# Shaping a minibinder for a DUF6924 protein

The surface this binder covered consists of a short strand, a neighbouring helix and the loops around them, with hydrophobic, polar and acidic side chains close together. It belongs to a DUF6924 domain-containing protein from Actinomycetes, and the sequence used may be just one domain of that protein.

Target sequence: MLDADETVPLVRTDFSDDAWATTCAQVALPRHFSEGDIRIATVEPADNAAYAGLTAAHLVTLVPADAEYAILLVADNATTESAEHHVLVVDLDDDDLDNRGRSFRATPSAIPEIETNLSLANVDWEHFADSAGDDGVVRPMLAEMTPGSVPPAAD

The binder was a helical miniprotein of 92 residues.

Starting sequence: NKYVEKLKEILKERVERVAEEMSKVSKDEEAFKKFVRKLEKVANYLVKEFERILEAFPDASEEFIERILETMIEQFEKKAVKEVKKFLKKNN

In silico complex, binder last:
């Protein structure tokens, strides 16, 4: 069973190398958008060998009924093999079961925007899913000033 | 953290105010309870995100912190407007 708290799980399913640590660091990196708009994905790594090789469909069955998060993130073999470490974003729609378990891939740099807006239900799933590039990967929609930059110093 | 407590108080008041306004026009008690719970979840999420930002930038200036606080409040207000519109449509 996955954790039921309000923090979106980033689940490790590929244990073949140490790309996981890089993926976690990139997802957690604060993203600075214009005019003091800083976002940090509210995400908790789930690094349990019991999840090795599990599909997104199987992981969805491990989500507790009282979980408050709206999506699940998966770092799988495709994450490990990709230069950008793109992760699988999985919809946990509990109003329309036909939508539950649908997914798209996104770069870690896009996760703060995606996680915030889907967790708050600010936009429909298709807002991000339809923005995927030709390779099917969703990348940041907001212009970022400097990835991982330190905020302005006190004046 | 005094800024985190400030955001909690502001968003709590905003939820209560919106709930009071919508209670005057609600015809479906269960839909109203679901609506209020939705706003409460939004507020709790934004407080959590704000806490994580403050933890990531422990040396941030008060000016920077106040701008982020304003951003959190703005995000709540945008979401509340959308939820009010959806609630009013369902209660036609």
């Amino acid at each position: 069973m996955l954790d039921a708290d309000e923090t979106v799980p980033l689940v490790r399913t590929d244990f073949s190398d140490d790309a996981w640590a890089t993926t976690c660091a990139q997802v957690a990196l604060p993203r600075h958008f214009s005019e003091g708009d800083i976002r940090i994905a509210t995400v908790e790594p789930a690094d349990n060998a019991a999840y090795a090789g599990l599909t997104a469909a199987h992981l969805v069955t491990l989500v507790p009924a009282d979980a408050e998060y709206a999506i699940l993130l998966v770092a799988d073999n495709a994450t490990t093999e990709s230069a950008e470490h793109h992760v699988l974003v999985v919809d946990l729609d509990d109003d329309d079961l036909d939508n539950r378990g649908r997914s798209f891939r996104a770069t870690p740099s896009a996760i703060p925007e995606i996680e915030t807006n889907l967790s708050l239900a600010n936009v429909d799933w298709e807002h991000f899913a339809d923005s995927a590039g030709d390779d099917g990967v969703v990348r940041p929609m907001l212009a970022e000033m400097t990835p991982g930059s330190v905020p302005p110093a006190a004046d | 953290n005094k800024y985190v407590e400030k955001l909690k108080e502001i968003l709590k008041e905003r939820v209560e105010r919106v709930a009071e306004e919508m209670s005057k026009v609600s015809k479906d008690e269960e839909a109203f309870k679901k609506f209020v719970r939705k706003l409460e979840k939004v507020a709790n999420y934004l407080v959590k995100e704000f806490e994580r930002i403050l933890e990531a930038f422990p040396d941030a200036s008060e000016e920077f912190i106040e701008r982020i606080l304003e951003t959190m409040i703005e995000q709540f207000e945008k979401k509340a407007v959308k939820e009010v519109k959806k609630f009013l449509k369902k209660n036609n």

Every structure and binding effect described here was computed, not measured. A script chose the replacements, and each variant was built on and compared with the best design up to that point, called the baseline.

## Arg67→Leu

Arg67 sat in the binder's third helix. The starting design had no reliably predicted placement on the target, so this residue had no contacts to report. When we introduced Arg67→Leu, what we saw was tighter predicted binding, and the variant became the baseline.

The binder now had a defined pose, with Leu67 resting against the target's Glu35 and Gly36. Glycine leaves its backbone exposed, and a compact hydrophobic side chain may settle there more easily than a long, flexible, charged one.

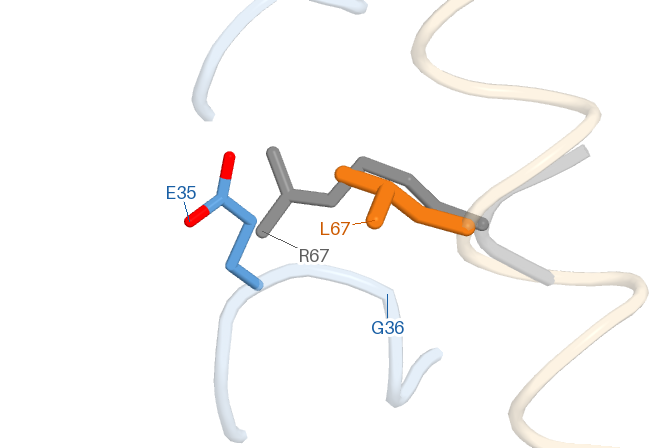
Arg67→Leu beside the target's Glu35 and Gly36, with the old side chain in gray, the new one in orange and target residues in blue. The close-ups each come from a single predicted structure, whose polar contacts are dashed; only those that persist from model to model count as bonds in the text.

## Thr71→Leu

One turn along the same helix, Thr71 lay against the target's Gly36 and hydrogen-bonded to its backbone. Thr71→Leu was a large loss for predicted binding, and threonine stayed.

The model could no longer place the binder reliably. Leucine is bulkier and has no hydroxyl, so it probably both crowded the spot and left a backbone group without its partner.

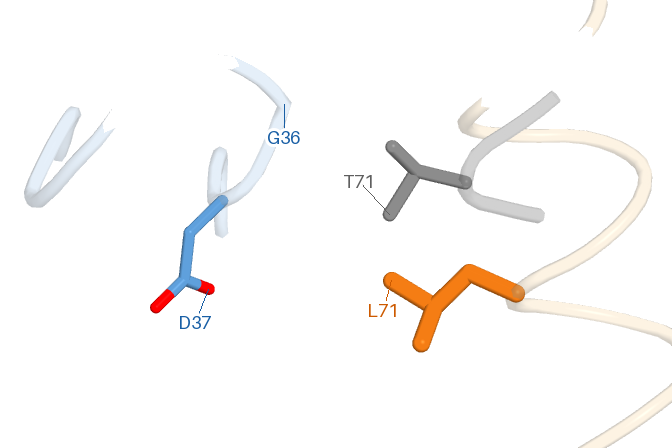
Thr71→Leu near the target's Gly36 and Asp37.

## Phe57→Leu/Ile68→Leu

Phe57, in the loop between the binder's second and third helices, pressed against the target's Pro30, Ile38 and Val150. Ile68, in the third helix, only grazed Gly36 and Ile38. Predicted affinity after Phe57→Leu/Ile68→Leu stood below that of the baseline, so the pair was dropped.

The pose became uncertain. Leucine may cover that hydrophobic patch less well than an aromatic ring, though the altered shape at position 68 could also have mattered.

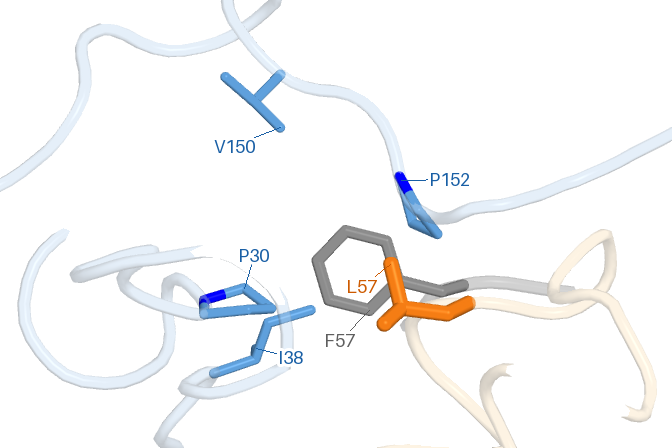
Phe57→Leu among the target's Pro30, Ile38, Val150 and Pro152.

## Ala60→Asp

Ala60, in the same binder loop, made no consistent contact with the target. What Ala60→Asp produced was weaker modelled binding, and it was not kept.

No dependable pose emerged, and the contacts offer no explanation. An added negative charge might be unwelcome near an acidic target, or it might disturb the loop itself.

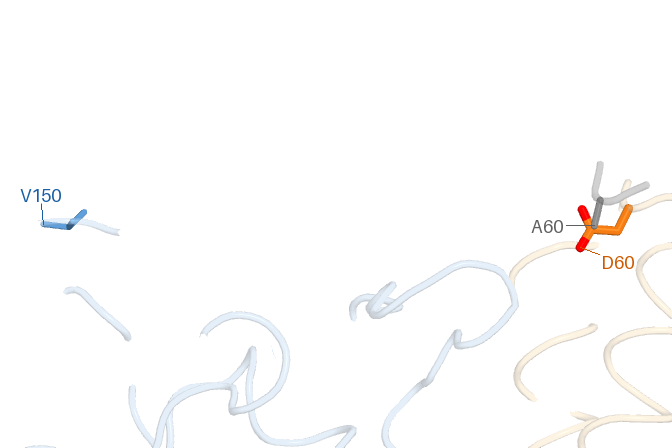
Ala60→Asp near the target's Val150.

## Ala56→Met/Ser61→Asn

Ala56, at the end of the binder's second helix, brushed the target's Pro30 and Ile40, while Ser61 in the loop had no regular partner. With Ala56→Met/Ser61→Asn, predicted binding moved downward, and the baseline stood.

The binder's placement was again unresolved. Methionine may have been too long for the available space, but its effect cannot be separated from that of the asparagine.

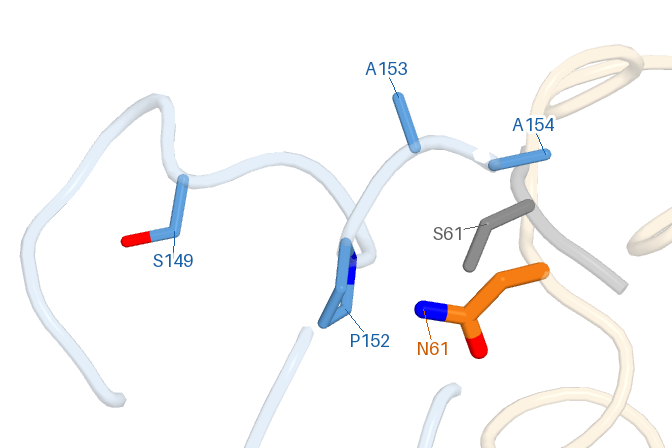
Ser61→Asn near the target's Ser149, Pro152, Ala153 and Ala154.

## Ile53→Trp/Lys79→Leu

Ile53, in the binder's second helix, nestled against the target's Ile38 and Ile40. Lys79, in the third, hydrogen-bonded to the backbone of Leu120. The Ile53→Trp/Lys79→Leu variant had sharply decreased predicted affinity relative to the baseline and was discarded.

It had no trustworthy pose. Either replacement could be responsible: tryptophan is much larger than the isoleucine that fitted there, and a leucine side chain cannot form hydrogen bonds.

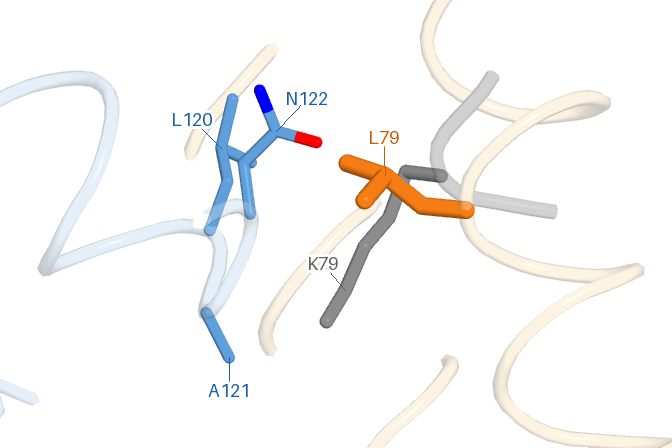
Lys79→Leu beside the target's Leu120, Ala121 and Asn122.

## Leu46→Lys

Leu46, in the binder's second helix, made glancing contact with the target's Leu120. When we introduced Leu46→Lys, predicted binding held about steady, and the baseline kept its leucine.

Lys46 touched Leu120 just as lightly, and elsewhere the binder's Gln75 picked up a hydrogen bond to the target's Asp37. Lysine's long hydrocarbon stem can probably stand in for leucine at so modest a contact.

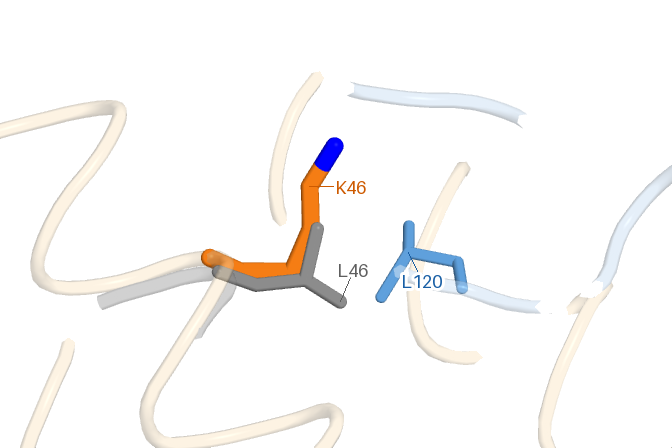
Leu46→Lys next to the target's Leu120.

## Glu49→Asn/Lys79→Ser

Glu49, in the binder's second helix, hydrogen-bonded to the target's Thr116 and the backbone of Ile40, while Lys79 bonded to the backbone of Leu120. Glu49→Asn/Lys79→Ser was a large gain for predicted binding, and both replacements entered the baseline.

Asn49 kept the Ile40 bond and traded Thr116 for Thr42. Ser79 kept the Leu120 bond and added one to Asn122. Other binder residues adjusted: Tyr45 also switched a hydrogen bond from Thr116 to Thr42, Lys34 and Lys38 formed salt bridges with the target's Asp95, and Arg52 and Ile53 lost their packing on Ile40 and Ile38, respectively.

Shorter polar side chains may have let the helices seat better while still satisfying the target's backbone, and removing Glu49 may have eased charge repulsion. Neither replacement was tested alone, so the credit belongs to the pair.

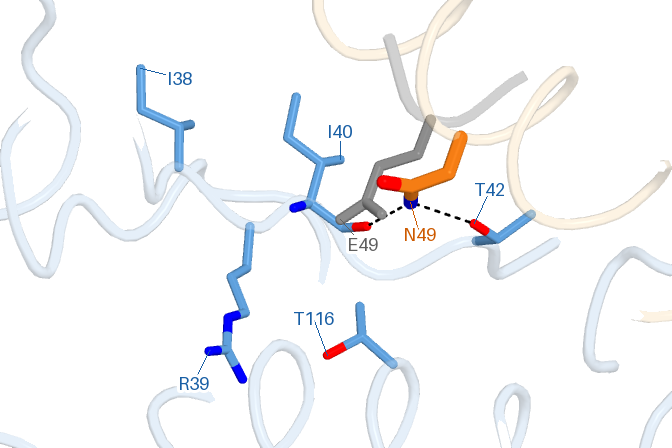
Glu49→Asn with the target's Ile38, Arg39, Ile40, Thr42 and Thr116.

## Lys82→Arg

Lys82, in the binder's third helix, hydrogen-bonded to the backbone of the target's Asn122. Predicted affinity after Lys82→Arg stood above that of the baseline, and arginine was carried forward.

Arg82 bonded to the backbone of Ala121, lay along Asn122 and Val123, and formed a salt bridge with Asp124. The binder's Ser79 gained a backbone hydrogen bond to Asn122, although Leu67 slipped off Gly36. Arginine's broad, flat guanidinium group probably suits this loop because it can engage backbone and carboxylate at once.

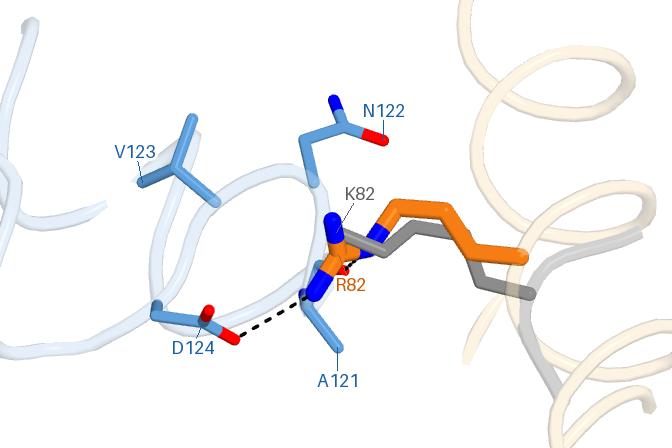
Lys82→Arg along the target's Ala121, Asn122, Val123 and Asp124.

## Ala56→Gly/Glu83→Ile

The binder's Ala56 lightly touched the target's Pro30 and Ile40, and Glu83, in the third helix, skimmed Ala121. What Ala56→Gly/Glu83→Ile produced was weaker predicted binding, so neither was adopted.

Gly56 grazed only Ile40, and Ile83 found no lasting contact. The binder's Lys86 gained a salt bridge to Asp124, but Arg52 lost its packing on Thr42, and Lys78 and the Ser79 backbone let go of Asn122. Glycine may have loosened the helix end, while isoleucine brought a hydrophobic group with no target surface to cover.

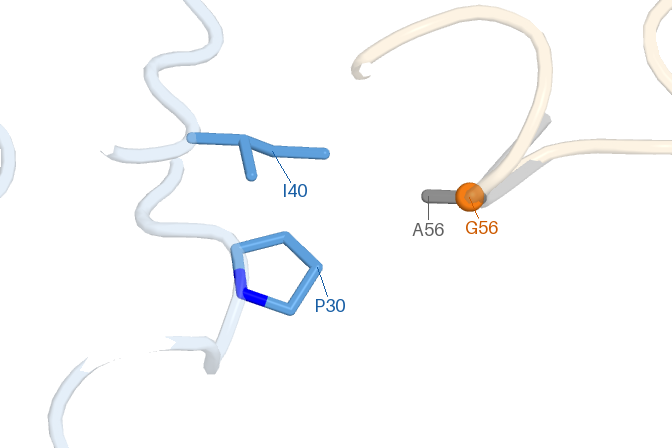
Ala56→Gly beside the target's Pro30 and Ile40.

## Lys48→Ala

Lys48, in the binder's second helix, made fleeting contacts with the target's Asp5, Glu6, Thr7 and Thr42. With Lys48→Ala, the direction of modelled binding was downward, and lysine remained.

Ala48 packed against Glu6, the binder's Leu67 returned to Gly36, and its Asp59 formed a backbone-to-backbone hydrogen bond with the target's Ala154. These gains do not explain the decline. Lysine may have supplied a diffuse attraction to the nearby acids without a fixed salt bridge.

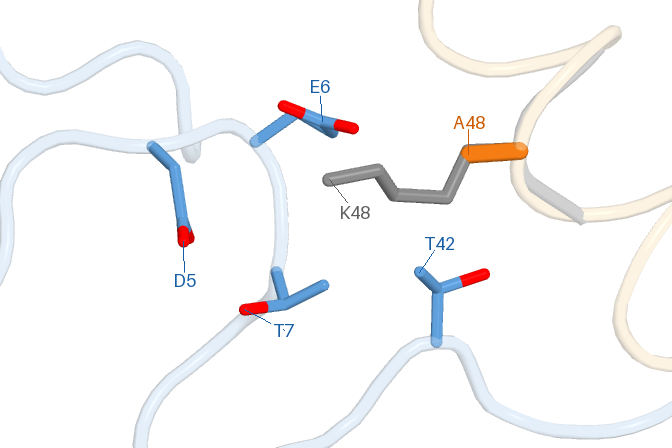
Lys48→Ala near the target's Asp5, Glu6, Thr7 and Thr42.

## Arg52→Glu/Thr71→Leu

Arg52, in the binder's second helix, lay on the target's Thr42, bonded to the backbone of Val43 and made a salt bridge with Glu44. Thr71 still bonded to the Gly36 backbone. The Arg52→Glu/Thr71→Leu variant had greatly decreased predicted affinity and was set aside.

Glu52 and Leu71 rested on Thr42 and Gly36, respectively, without those polar links. The binder's Lys41 gained a salt bridge to Asp94, but Tyr45 lost its Thr42 bond, and Lys78 and the Ser79 backbone again released Asn122. Glu52 might be repelled by Glu44, yet Thr71→Leu alone had been very costly earlier and could account for much of this result.

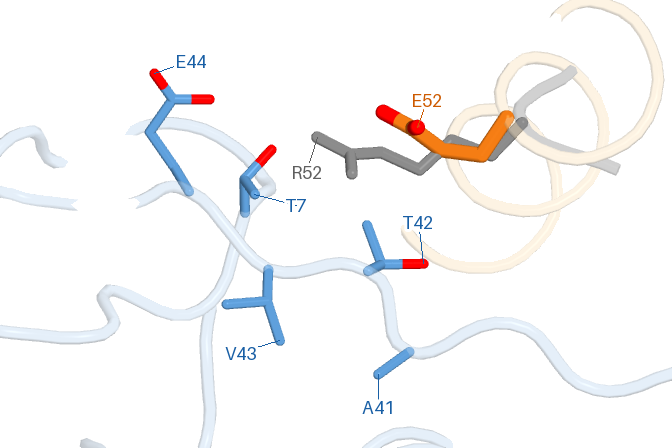
Arg52→Glu with the target's Thr7, Ala41, Thr42, Val43 and Glu44.

## Lys38→Arg/Tyr45→Pro

In the binder's second helix, Lys38 paired with the target's Asp95. Tyr45 spread across Thr42, Glu115, Thr116, Ser119 and Leu120, hydrogen-bonding to the first two. When we introduced Lys38→Arg/Tyr45→Pro, we saw far looser predicted binding, and the baseline was unchanged.

Arg38 hardly reached Asp95, and Pro45 only brushed Ser119. The binder's Ile53 regained Ile38, but Arg52 lost its links to Val43 and Glu44, and Gln75 its hydrogen bond to Asn122. Proline is the likelier cause, since it removes both ring and hydroxyl and tends to kink a helix, though it was not tested alone.

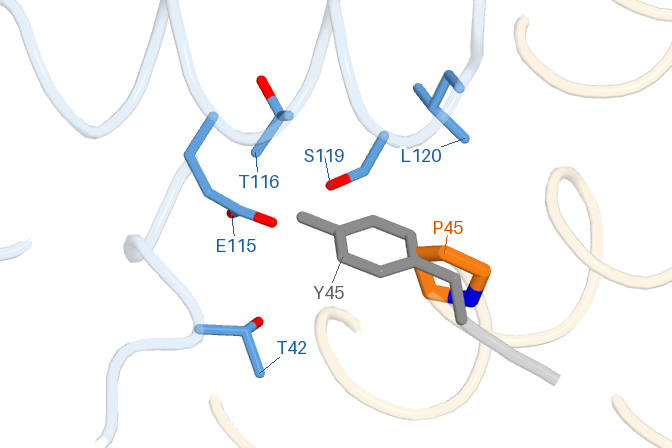
Tyr45→Pro facing the target's Thr42, Glu115, Thr116, Ser119 and Leu120.

## Phe35→Tyr/Arg52→Leu

Phe35, in the binder's second helix, had no persistent target contact, whereas Arg52 engaged the target's Thr42, Val43 and Glu44. Phe35→Tyr/Arg52→Leu was a gain for predicted binding and became the baseline.

Tyr35 likewise stayed off the target, and Leu52 kept only the packing on Thr42, so the contacts do not account for the improvement. Leucine may cover Thr42 with less flexibility to give up, or tyrosine may help the binder's own fold. Either way, the Glu44 salt bridge appeared dispensable.

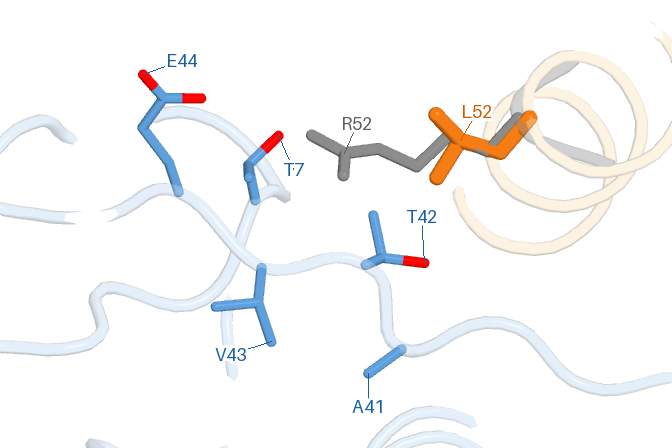
Arg52→Leu with the target's Thr7, Ala41, Thr42, Val43 and Glu44.

## Lys78→Arg/Arg82→Gln

In the binder's third helix, Lys78 only skimmed the target's Asn122. Arg82 bonded to the backbone of Ala121 and Asn122, packed along Asn122 and Val123, and paired with Asp124. Predicted affinity after Lys78→Arg/Arg82→Gln stood below that of the baseline, and both were left out.

Arg78 remained marginal, Gln82 merely grazed Ala121 and Asn122, and the binder's Ser79 lost its backbone bond to Asn122. Shorter and uncharged, glutamine probably could not do arginine's job, which fits the earlier benefit of Lys82→Arg alone.

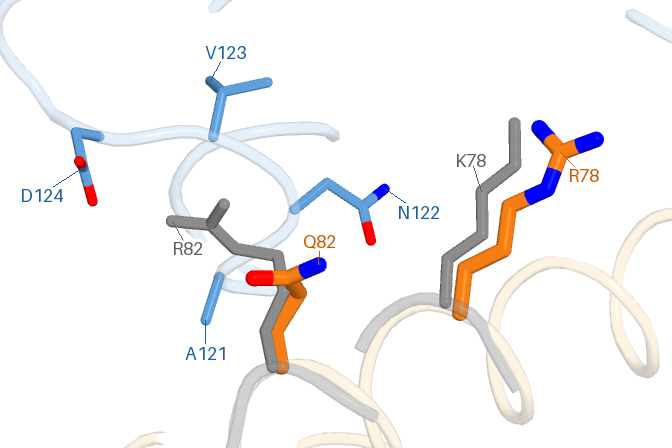
Arg82→Gln and Lys78→Arg by the target's Ala121, Asn122, Val123 and Asp124.

## Lys78→Glu/Lys86→Ile

The binder's Lys78 and Lys86, both in the third helix, lightly touched the target's Asn122 and Ala121, respectively. What Lys78→Glu/Lys86→Ile produced was weaker predicted binding, so both lysines stayed.

Glu78 still brushed Asn122, Ile86 had no steady partner, and the binder's Gln75 lost its hydrogen bond to Asn122. Removing two positive charges and adding a negative one may have reduced attraction to the acidic target.

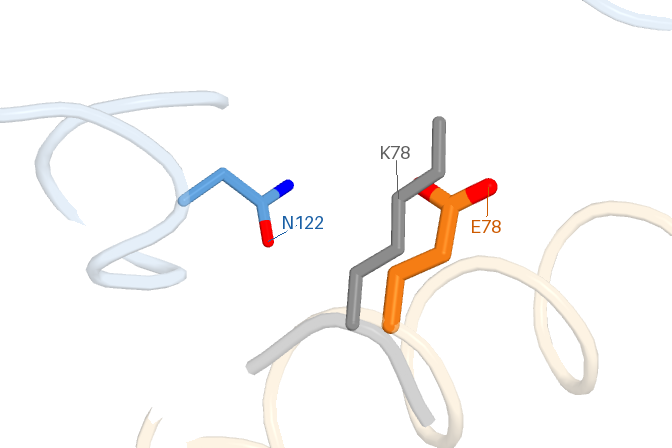
Lys78→Glu next to the target's Asn122.

## The best design and what the target wants

The best design was the baseline set by Phe35→Tyr/Arg52→Leu, carrying Phe35→Tyr/Glu49→Asn/Arg52→Leu/Arg67→Leu/Lys79→Ser/Lys82→Arg in all. It had a confidently modelled interface and was predicted to bind far better than the start.

Final sequence: NKYVEKLKEILKERVERVAEEMSKVSKDEEAFKKYVRKLEKVANYLVKNFELILEAFPDASEEFIELILETMIEQFEKSAVREVKKFLKKNN

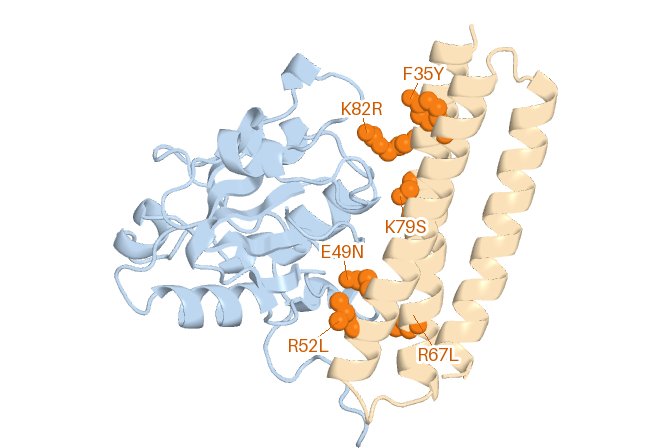
The whole final complex, with the target in pale blue, the binder in pale orange and the side chains that differ from the start as orange spheres.

The predictions favored hydrophobic side chains of matching size along the target's strand and its flanking loops: the binder's Leu52 on Thr42, Ile53 on Ile40, Phe57 on Pro30 and Ile38, Phe64 on Ile38 and Pro151, Leu67 on Glu35, and Ile68 on Gly36. The binder's Tyr45 spanned Thr42 and the target's helix, with Val42 and Leu46 against the target's Leu120, although position 46 also accepted lysine.

Exposed target backbone was best met by small polar side chains: Asn49 at Ile40, Thr71 at Gly36 and Ser79 at Leu120. The binder's Gln75 and Ser79 also held Asn122, and arginine at position 82 tied that loop down as far as Asp124. Positive charges faced other target acids, with Lys34 and Lys38 on Asp95, Arg37 on Glu68, and Lys48 near Asp5 and Glu6.

On single replacements, the predictions argued against leucine at binder position 71, aspartate at 60 and alanine at 48. Paired replacements suggested, less firmly, avoiding proline at 45, tryptophan at 53, leucine at 57 or 79, methionine or glycine at 56, and loss of positive charge at 78, 82 or 86.